An arginine on one strand of the target faces loops from both chains of an antibody Fv. The target is a PPM-type phosphatase domain-containing protein from an unclassified member of the Cyanobacteriota, and the sequence may cover just one domain.

Target sequence: MTLAFIYDLDGDRVRQTEASFAQSVDSAVILETINEMLNGNLTEGIEQALTKIQQRDADRYSFALGDLEGVIERNESDRIYIGIWEEDLH

Starting antibody: VH: EVQLVESGGGLVQPGGSLRLSCAASGFTFSDSRIHWVRQAPGKGLEWVASITIRRGSTSYADSVKGRFTISADTSKNTAYLQMNSLRAEDTAVYYCARGASDGSNFLHRYALLYWGQGTLVTVSS VL: DIQMTQSPSSLSASVGDRVTITCRASQSIVPTFLAWYQQKPGKAPKLLIYSARYLQSGVPSRFSGSRSGTDFTLTISSLQPEDFATYYCQQDSDSLIYTFGQGTKVELK

Predicted structure:
């Protein structure tokens, strides 16, 4: 399944959450997790991007939503990785 | 200590072929993305190609697509750039490069931290 | 593909000057994938700034990076003799296509 955690880069500058899923995990589970990481602000663009990445039609989708930045990508171990950051956590 | 060492540069005529090597040590090669970046004399940096080693997935600049092939041999911890149909504009110093992949500074992996010394390729009649 | 237009192409400055170099993306990009490099003649590039604003270990604090919209800026607050070099921005796209700016040469006035 997955672990999500929060940490600061170089002190108090960035709050970050991460999740990683095996290829076989249902998209509904992944989307629920992403929605929680985005404080309920999941977008249709992110849903479409996850579909393409799971289908191996894309490798990465980067986005910005307010003060959050993020990436969805297929990593080197063939897992679906999601990272979401608060840009100005100072 | 992370090291990247390029080799295989030299003088070649237009239309010729050459294979560059990037020997890697000091990190887990199979978990890496390796890049080739070139620099023509007196010019700027130009990205050429990348490989994600474990997946074998590759990407290429339009200027080399169809002529260059990036590959890797995990048993030798070495990436290769096979260059075919060489042209005068391919004359450059060729660097191999790699991002950091320390677990504590995750954003670090999207920048090119480690570079080799470069190997010169001259395409001239 | 995303183009990175770097300005100026060159500048002359004195030790102690504040130097600002700008890299403009042809479309909106997140700062996560933007980096700055220093290169001296005959040497490989050296990473200065990753994710638009974070200093690589060992880089002096006089270097800083910032973003305003599609404009990314490298600033050297007080130029030192060892800072005369060429500077490049670089971005990593979602299509795994990498693009460098054309470079900015910083020369002694």
């Amino acid at each position: 399944m997955t672990l999500a955690f929060i940490y600061d880069l170089d002190g108090d500058r960035v709050r970050q959450t991460e999740a990683s899923f095996a290829q076989s995990v249902d998209s509904a589970v992944i989307l629920e997790t992403i929605n929680e990481m985005l404080n309920g602000n999941l977008t249709e663009g992110i849903e479409q991007a996850l579909t393409k990445i799971q289908q191996r039609d894309a490798d990465r989708y980067s986005f910005a939503l307010g003060d959050l930045e993020g990436v969805i990508e297929r990593n080197e171990s063939d897992r679906i990785y999601i990272g979401i950051w608060e840009e100005d956590l100072h | 200590e992370v090291q990247l060492v390029e080799s295989g540069g030299g003088l070649v005529q237009p239309g010729g072929s050459l294979r560059l090597s990037c020997a890697a040590s000091g990190f887990t090669f199979s978990d890496s993305r390796i890049h080739w970046v070139r620099q023509a004399p007196g010019k700027g940096l130009e990205w050429v190609a990348s490989i994600t080693i474990r997946r074998g997935s590759t990407s290429y600049a339009d200027s080399v697509k169809g002529r260059f092939t990036i590959s890797a041999d995990t048993s030798k911890n070495t990436a290769y750039l096979q260059m075919n149909s060489l042209r005068a504009e391919d004359t450059a110093v060729y660097y191999c490069a790699r991002g950091a992949s320390d677990g504590s500074n995750f954003l670090h992996r999207y920048a090119l931290l480690y570079w080799g010394q470069g190997t010169l390729v001259t395409v001239s009649s | 593909d995303i183009q990175m237009t770097q300005s100026p192409s060159s500048l002359s400055a004195s030790v102690g000057d504040r130097v600002t170099i700008t890299c403009r993306a042809s479309q909106s990009i997140v700062p996560t994938f933007l980096a700055w490099y220093q290169q001296k003649p005959g040497k490989a590039p050296k990473l200065l700034i990753y994710s638009a604003r974070y200093l690589q270990s060992g880089v002096p604090s006089r270097f800083s990076g910032s973003r305003s919209g599609t404009d990314f800026t490298l600033t050297i607050s007080s130029l030192q003799p060892e800072d005369f070099a060429t500077y490049y921005c670089q971005q990593d796209s979602d299509s795994l296509i990498y693009t460098f700016g054309q470079g900015t040469k910083v020369e002694l006035k």

All structures and effects on binding here come from computation, not measurement. Numbering runs sequentially along each chain. Antibody residues are marked heavy or light, and unmarked residues, such as that arginine, R60, are the target's. Each variant is built on and compared with the incumbent, the best design so far.

## Variant 1: light 92

Q: Predict the consequence of light D92N for target engagement.

A: Probably much weaker engagement. Light D92, in CDR-L3, forms a salt bridge with R60 and hydrogen-bonds to it through the backbone. The variant cannot be placed reliably on the target. Asparagine is similar in size but neutral, so the negative charge appears to matter.

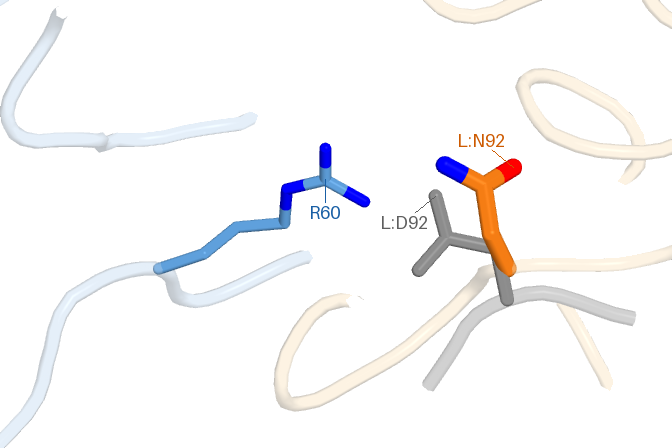
Light D92N beside R60, with the old side chain gray, the new one orange and target residues blue. These views use one predicted model apiece and draw its polar contacts as dashes; the text follows the consensus of the predictions, so the two can differ.

## Variant 2: heavy 104 and light 33, 92 and 93

Q: Does combining heavy S104T with light F33W, D92Y and S93D make a better binder?

A: No, a far worse one is predicted. In the incumbent, heavy S104 grazes Y7, light F33 rests against R60, S62 and V71, and light D92 and S93 hold R60. No dependable pose emerges. Losing the light D92 charge again could be enough, but the mutations cannot be judged separately.

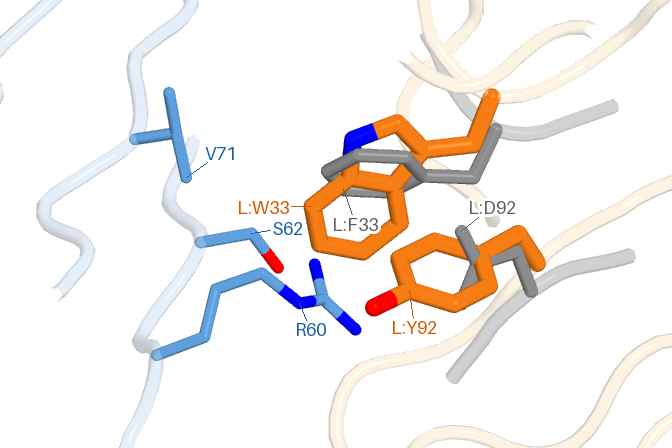
Light F33W and D92Y with target R60, S62 and V71.

## Variant 3: heavy 55 and 106

Q: Relative to the incumbent, is the heavy R55K and F106A variant a tighter or a looser binder?

A: Neither; predicted affinity is about the same, and the incumbent stays. In CDR-H2, lysine preserves the salt bridge to D59 but drops the hydrogen bond to the R74 backbone. In CDR-H3, alanine gives up the ring's contacts with Q16 and W85, while still touching Y81 and adding a backbone hydrogen bond to it. Gains and losses may cancel.

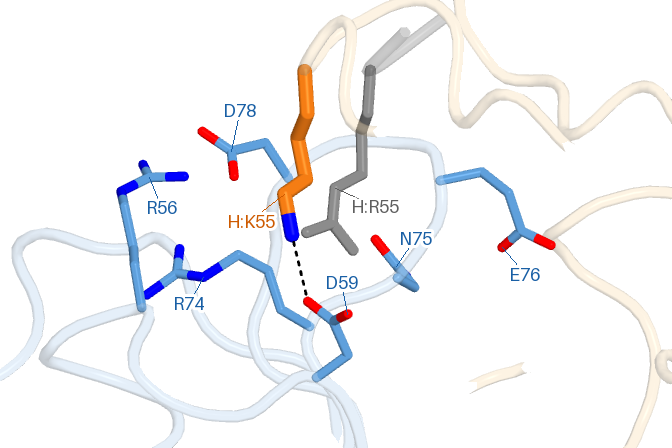
Heavy R55K among target residues including R56, D59 and R74.

## Variant 4: heavy 52

Q: Would you expect heavy T52K to destabilise the complex?

A: Yes, the complex is likely destabilised. Heavy T52, in CDR-H2, lies against E76. A lysine might seem a natural partner for that glutamate, yet the variant's placement is uncertain. The long side chain may not fit where a compact threonine does.

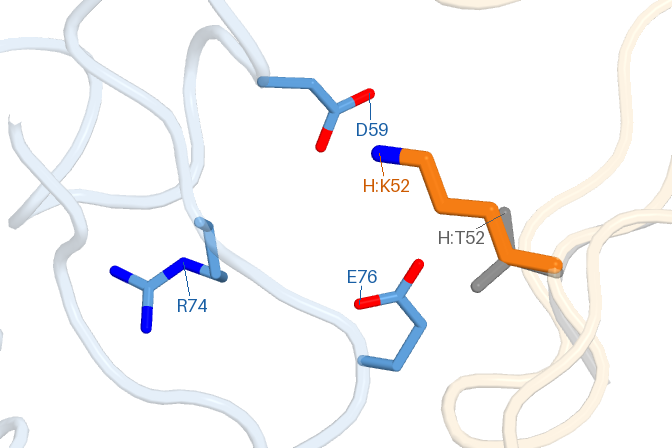
Heavy T52K, laid onto the earlier design's pose, near D59, R74 and E76.

## Variant 5: heavy 31, 54 and 110 and light 54

Q: What do heavy D31N, R54Y and Y110D, together with light Y54H, do to engagement?

A: They probably weaken it greatly. Beforehand, heavy D31 brushes E76, heavy R54 leans on S77, heavy Y110 hydrogen-bonds to E73 and light Y54 touches V14. The variant has no trustworthy pose. Putting aspartate where tyrosine met E73 could cause repulsion, though no single mutation can be blamed.

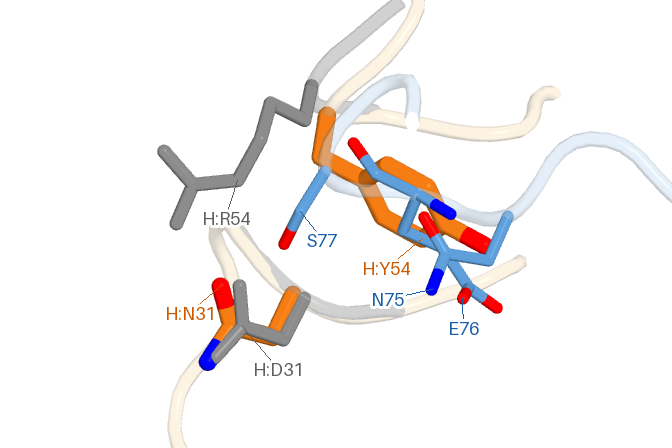
Heavy R54Y and D31N, laid onto the earlier design's pose, beside N75, E76 and S77.

## Variant 6: heavy 54

Q: Does heavy R54D improve the binder?

A: No, it is predicted to be much worse, with no settled position on the target. Heavy R54 only lies against S77, which does not explain so large a loss. Possibly aspartate is repelled by neighbouring E76, or the arginine supports the shape of CDR-H2.

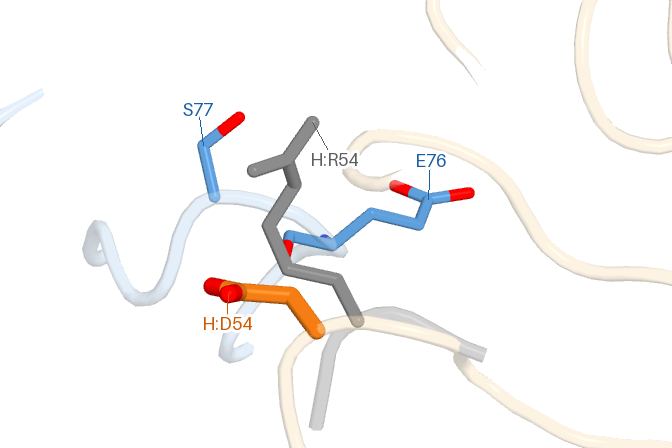
Heavy R54D next to target E76 and S77.

## Variant 7: light 31

Q: Is the light P31K variant tighter or looser than the incumbent?

A: Tighter, by prediction, and it becomes the incumbent. The CDR-L1 proline sits against E69, whereas lysine only skims E69 and the stretch from W85 to D88. Elsewhere, heavy R109 gains a salt bridge with E76, and light V30 meets S62 and E69. A positive charge may suit this acidic patch, or removing proline may let the loop settle differently.

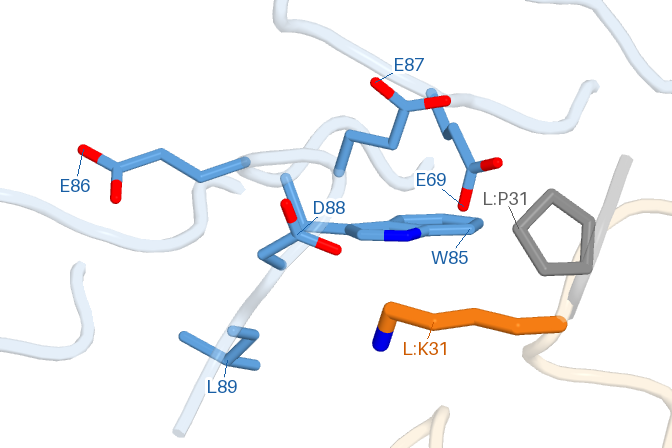
Light P31K with target E69 and the stretch from W85 to L89.

## Variant 8: light 94

Q: Would light D94G be expected to destabilise the complex?

A: Yes, and probably severely. Light D94, in CDR-L3, lies along R60, Y61 and S62, bridging to R60 and hydrogen-bonding to both the side chain and backbone of S62. With glycine, no credible pose is found. Removing the side chain likely costs this grip and may also loosen the loop.

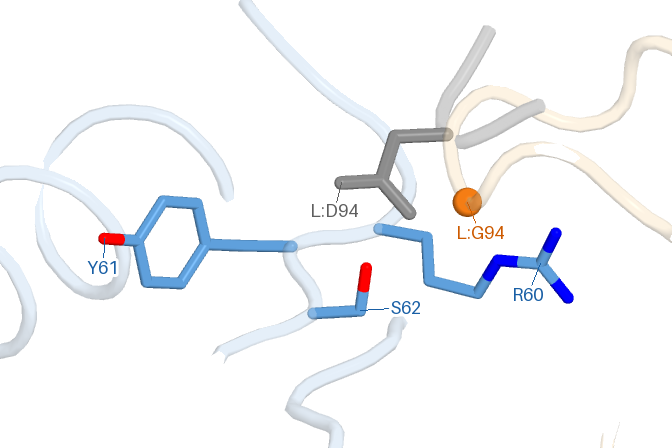
Light D94G alongside target R60, Y61 and S62.

## Variant 9: heavy 33 and light 93

Q: Predict how heavy R33N with light S93D affects engagement.

A: Engagement probably falls sharply. In the incumbent, heavy R33 of CDR-H1 forms a salt bridge with E76; asparagine keeps the contact without the charge. Heavy R109 also loses its bridge to E76. Light D93 retains the backbone hydrogen bond to R60 but adds no salt bridge. Leaving E76 without these partners is a plausible cause, although an extra acid between light D92 and D94 could contribute.

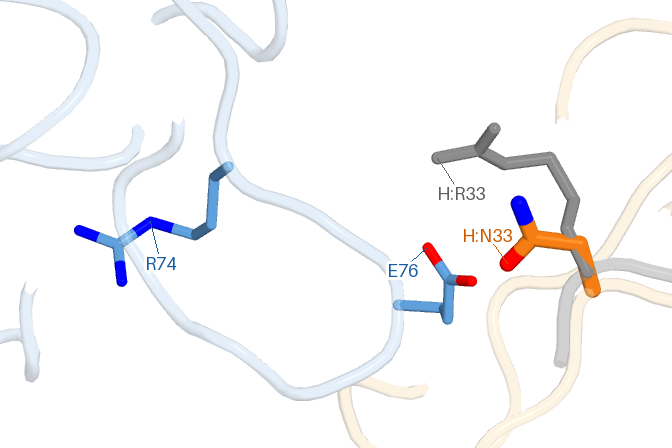
Heavy R33N near target R74 and E76.

## Variant 10: light 31 and 96

Q: Do light K31R and L96Y make a better binder?

A: Yes, the prediction improves, and both mutations carry forward. Where lysine made glancing contacts, light R31 rests on W85, hydrogen-bonds to the E86 backbone and uses its own backbone to bond with E69. In CDR-L3, tyrosine keeps leucine's contact with D59 and also reaches R60. Either closer fit could account for the gain.

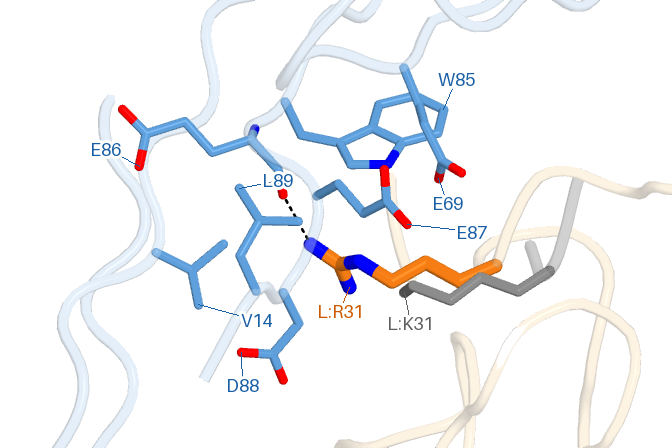
Light K31R among target residues including E69, W85 and E86.

## Variant 11: heavy 107 and light 94

Q: Against the incumbent, does heavy L107N with light D94Y bind more tightly or more loosely?

A: Far more loosely, the model predicts, and it offers no reliable pose. Heavy L107 had touched Q16, while light D94 had lined R60, Y61 and S62 and hydrogen-bonded to S62. Taken with the glycine result, this suggests that light 94 needs a short polar side chain, though heavy L107N may share responsibility.

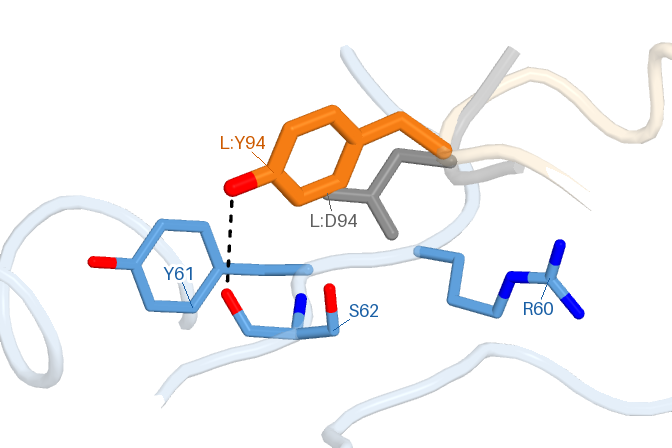
Light D94Y with target R60, Y61 and S62.

## Variant 12: heavy 31, 33 and 55 and light 53

Q: Would you expect heavy D31T, R33N and R55L, plus light R53K, to destabilise the complex?

A: Yes, a large loss of stability is likely. Heavy T31 lacks the aspartate's hydrogen bond to S77, and heavy N33 makes no lasting contact. Heavy L55 touches E76 but gives up the D59 salt bridge and the bonds to the R74 and N75 backbone. Light K53, in CDR-L2, still pairs with D88 but no longer with D8 or D10. These polar losses probably add up.

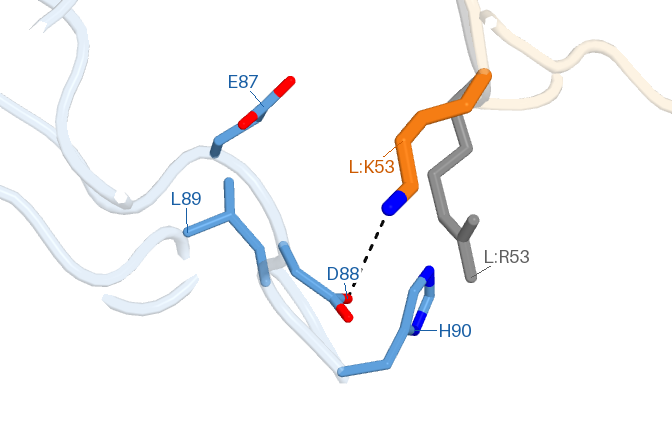
Light R53K near E87, D88, L89 and H90, with the old binder laid onto the new pose.

## Variant 13: light 30 and 93

Q: What follows for engagement from light V30R and S93K?

A: Probably much weaker engagement. Light V30 nestles against S62, E69 and W85, whereas arginine only brushes the area. Light K93 loses serine's backbone hydrogen bond to R60. Light R31 also loses its bond to E69, and light D94 its close fit with R60 and Y61. The longer, positive side chains may push both loops away from the strands.

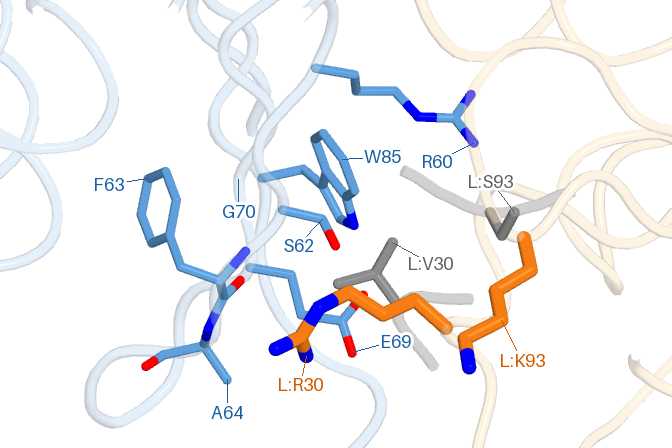
Light V30R and S93K with target residues including R60, S62, E69 and W85.

## Variant 14: heavy 106, 109 and 110 and light 96

Q: Is the binder better with heavy F106Y, R109N and Y110F and light Y96F?

A: No, it is predicted to be worse. Heavy N109 abandons the salt bridges to E73 and E76, and heavy F110 lacks the hydroxyl that bonded to E73. Heavy Y106 gains a hydrogen bond to E73 and stays on Y81, but leaves Q16, E18, G83 and W85. Light F96 keeps its contacts and adds E73. These additions apparently do not repay the losses in CDR-H3.

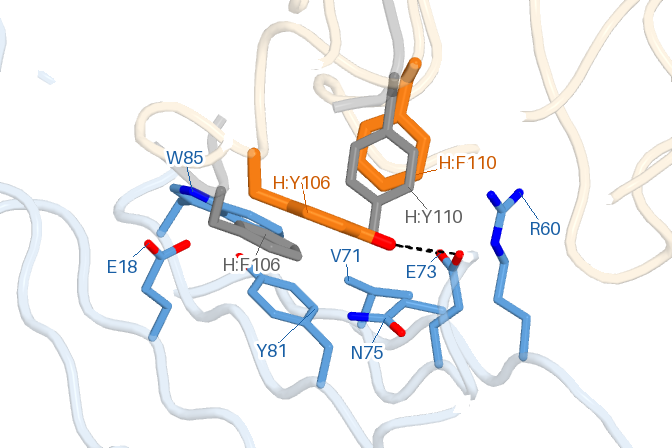
Heavy F106Y and Y110F with target residues including R60, E73, Y81 and W85.

## Variant 15: heavy 33 and 55 and light 30 and 54

Q: With heavy R33Y and R55E and light V30H and Y54N, is binding tighter or looser?

A: Much looser, by prediction, with no convincing pose. The mutations remove the arginines paired with E76 and D59, the valine against S62, E69 and W85, and a tyrosine touching D8. Glutamate at heavy 55 could repel D59, but its share of the loss is unknown.

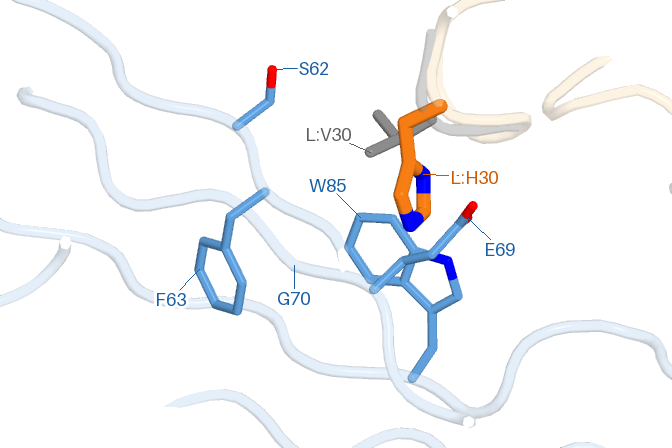
Light V30H, laid onto the earlier design's pose, near S62, E69 and W85.

## Variant 16: heavy 109 and light 31, 32 and 96

Q: Would you expect heavy R109K with light R31S, T32I and Y96Q to destabilise the complex?

A: No, the complex is likely stabilised, and all four mutations are kept. Light S31 retains the backbone bond to E69 and trades the bond to E86 for hydrogen bonds to E69, W85 and E87. Light I32 rests on W85, as threonine did. Heavy K109 bridges to E73 but not E76, and light Q96 touches R60 but not D59. Salt bridges from light R53 to D88 and light R67 to E87 disappear. The serine's bonding may outweigh these losses, though no variant tests it alone.

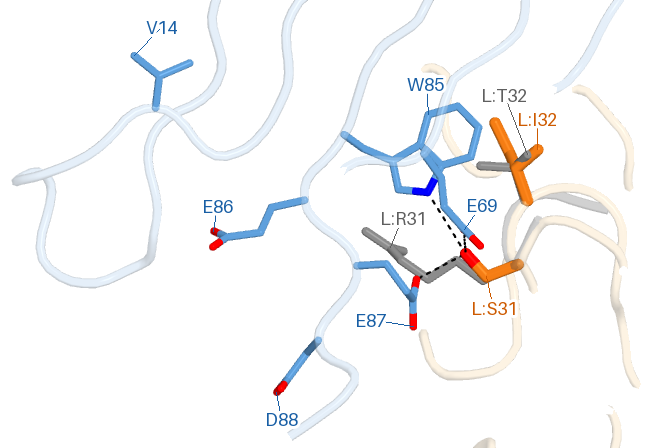
Light R31S and T32I with target residues including E69, W85 and E87.

## What the target wants

Variant 16 is the best design overall. It differs from the start by heavy R109K and light P31S, T32I and L96Q, and is predicted to bind far better, with moderate confidence in the modelled interface.

Its sequence: VH: EVQLVESGGGLVQPGGSLRLSCAASGFTFSDSRIHWVRQAPGKGLEWVASITIRRGSTSYADSVKGRFTISADTSKNTAYLQMNSLRAEDTAVYYCARGASDGSNFLHKYALLYWGQGTLVTVSS VL: DIQMTQSPSSLSASVGDRVTITCRASQSIVSIFLAWYQQKPGKAPKLLIYSARYLQSGVPSRFSGSRSGTDFTLTISSLQPEDFATYYCQQDSDSQIYTFGQGTKVELK

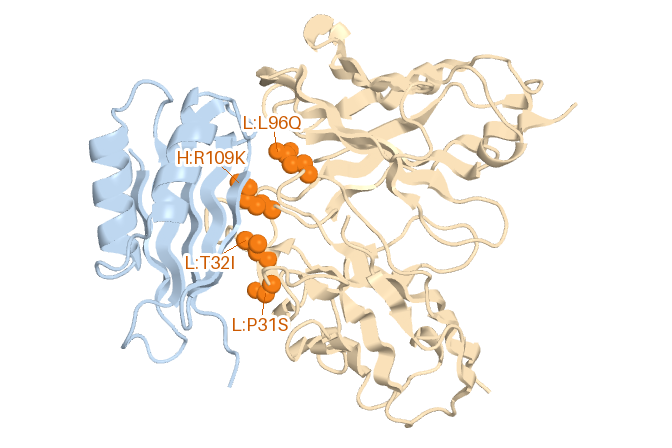
The whole final complex, with the target pale blue, the binder pale orange and side chains that differ from the start as orange spheres.

The predictions favor holding the R60 to S62 strand with aspartates at light 92 and 94, the positions where single mutations give the clearest evidence. Serine at light 93 and phenylalanine at light 33 complete that contact, while light 96 accepts tyrosine or glutamine beside R60.

Around E69, W85 and E87, they favor a polar residue in place of proline at light 31. It need not be charged, since the best design has serine, flanked by nonpolar valine and isoleucine against W85.

On the heavy chain, they favor a positive residue at 55 for D59 and at 109 for E73, with tyrosine at 110 also bonding to E73. Arginines at heavy 33 and 54 are best retained, although their final contacts do not explain why. Phenylalanine at heavy 106 covers Y81 and W85 but may be dispensable.

The predictions argue against removing either CDR-L3 aspartate, placing lysine at heavy 52 or putting aspartate at heavy 54. Less certainly, because those mutations came in groups, they discourage larger residues at light 30 and charged ones at light 93.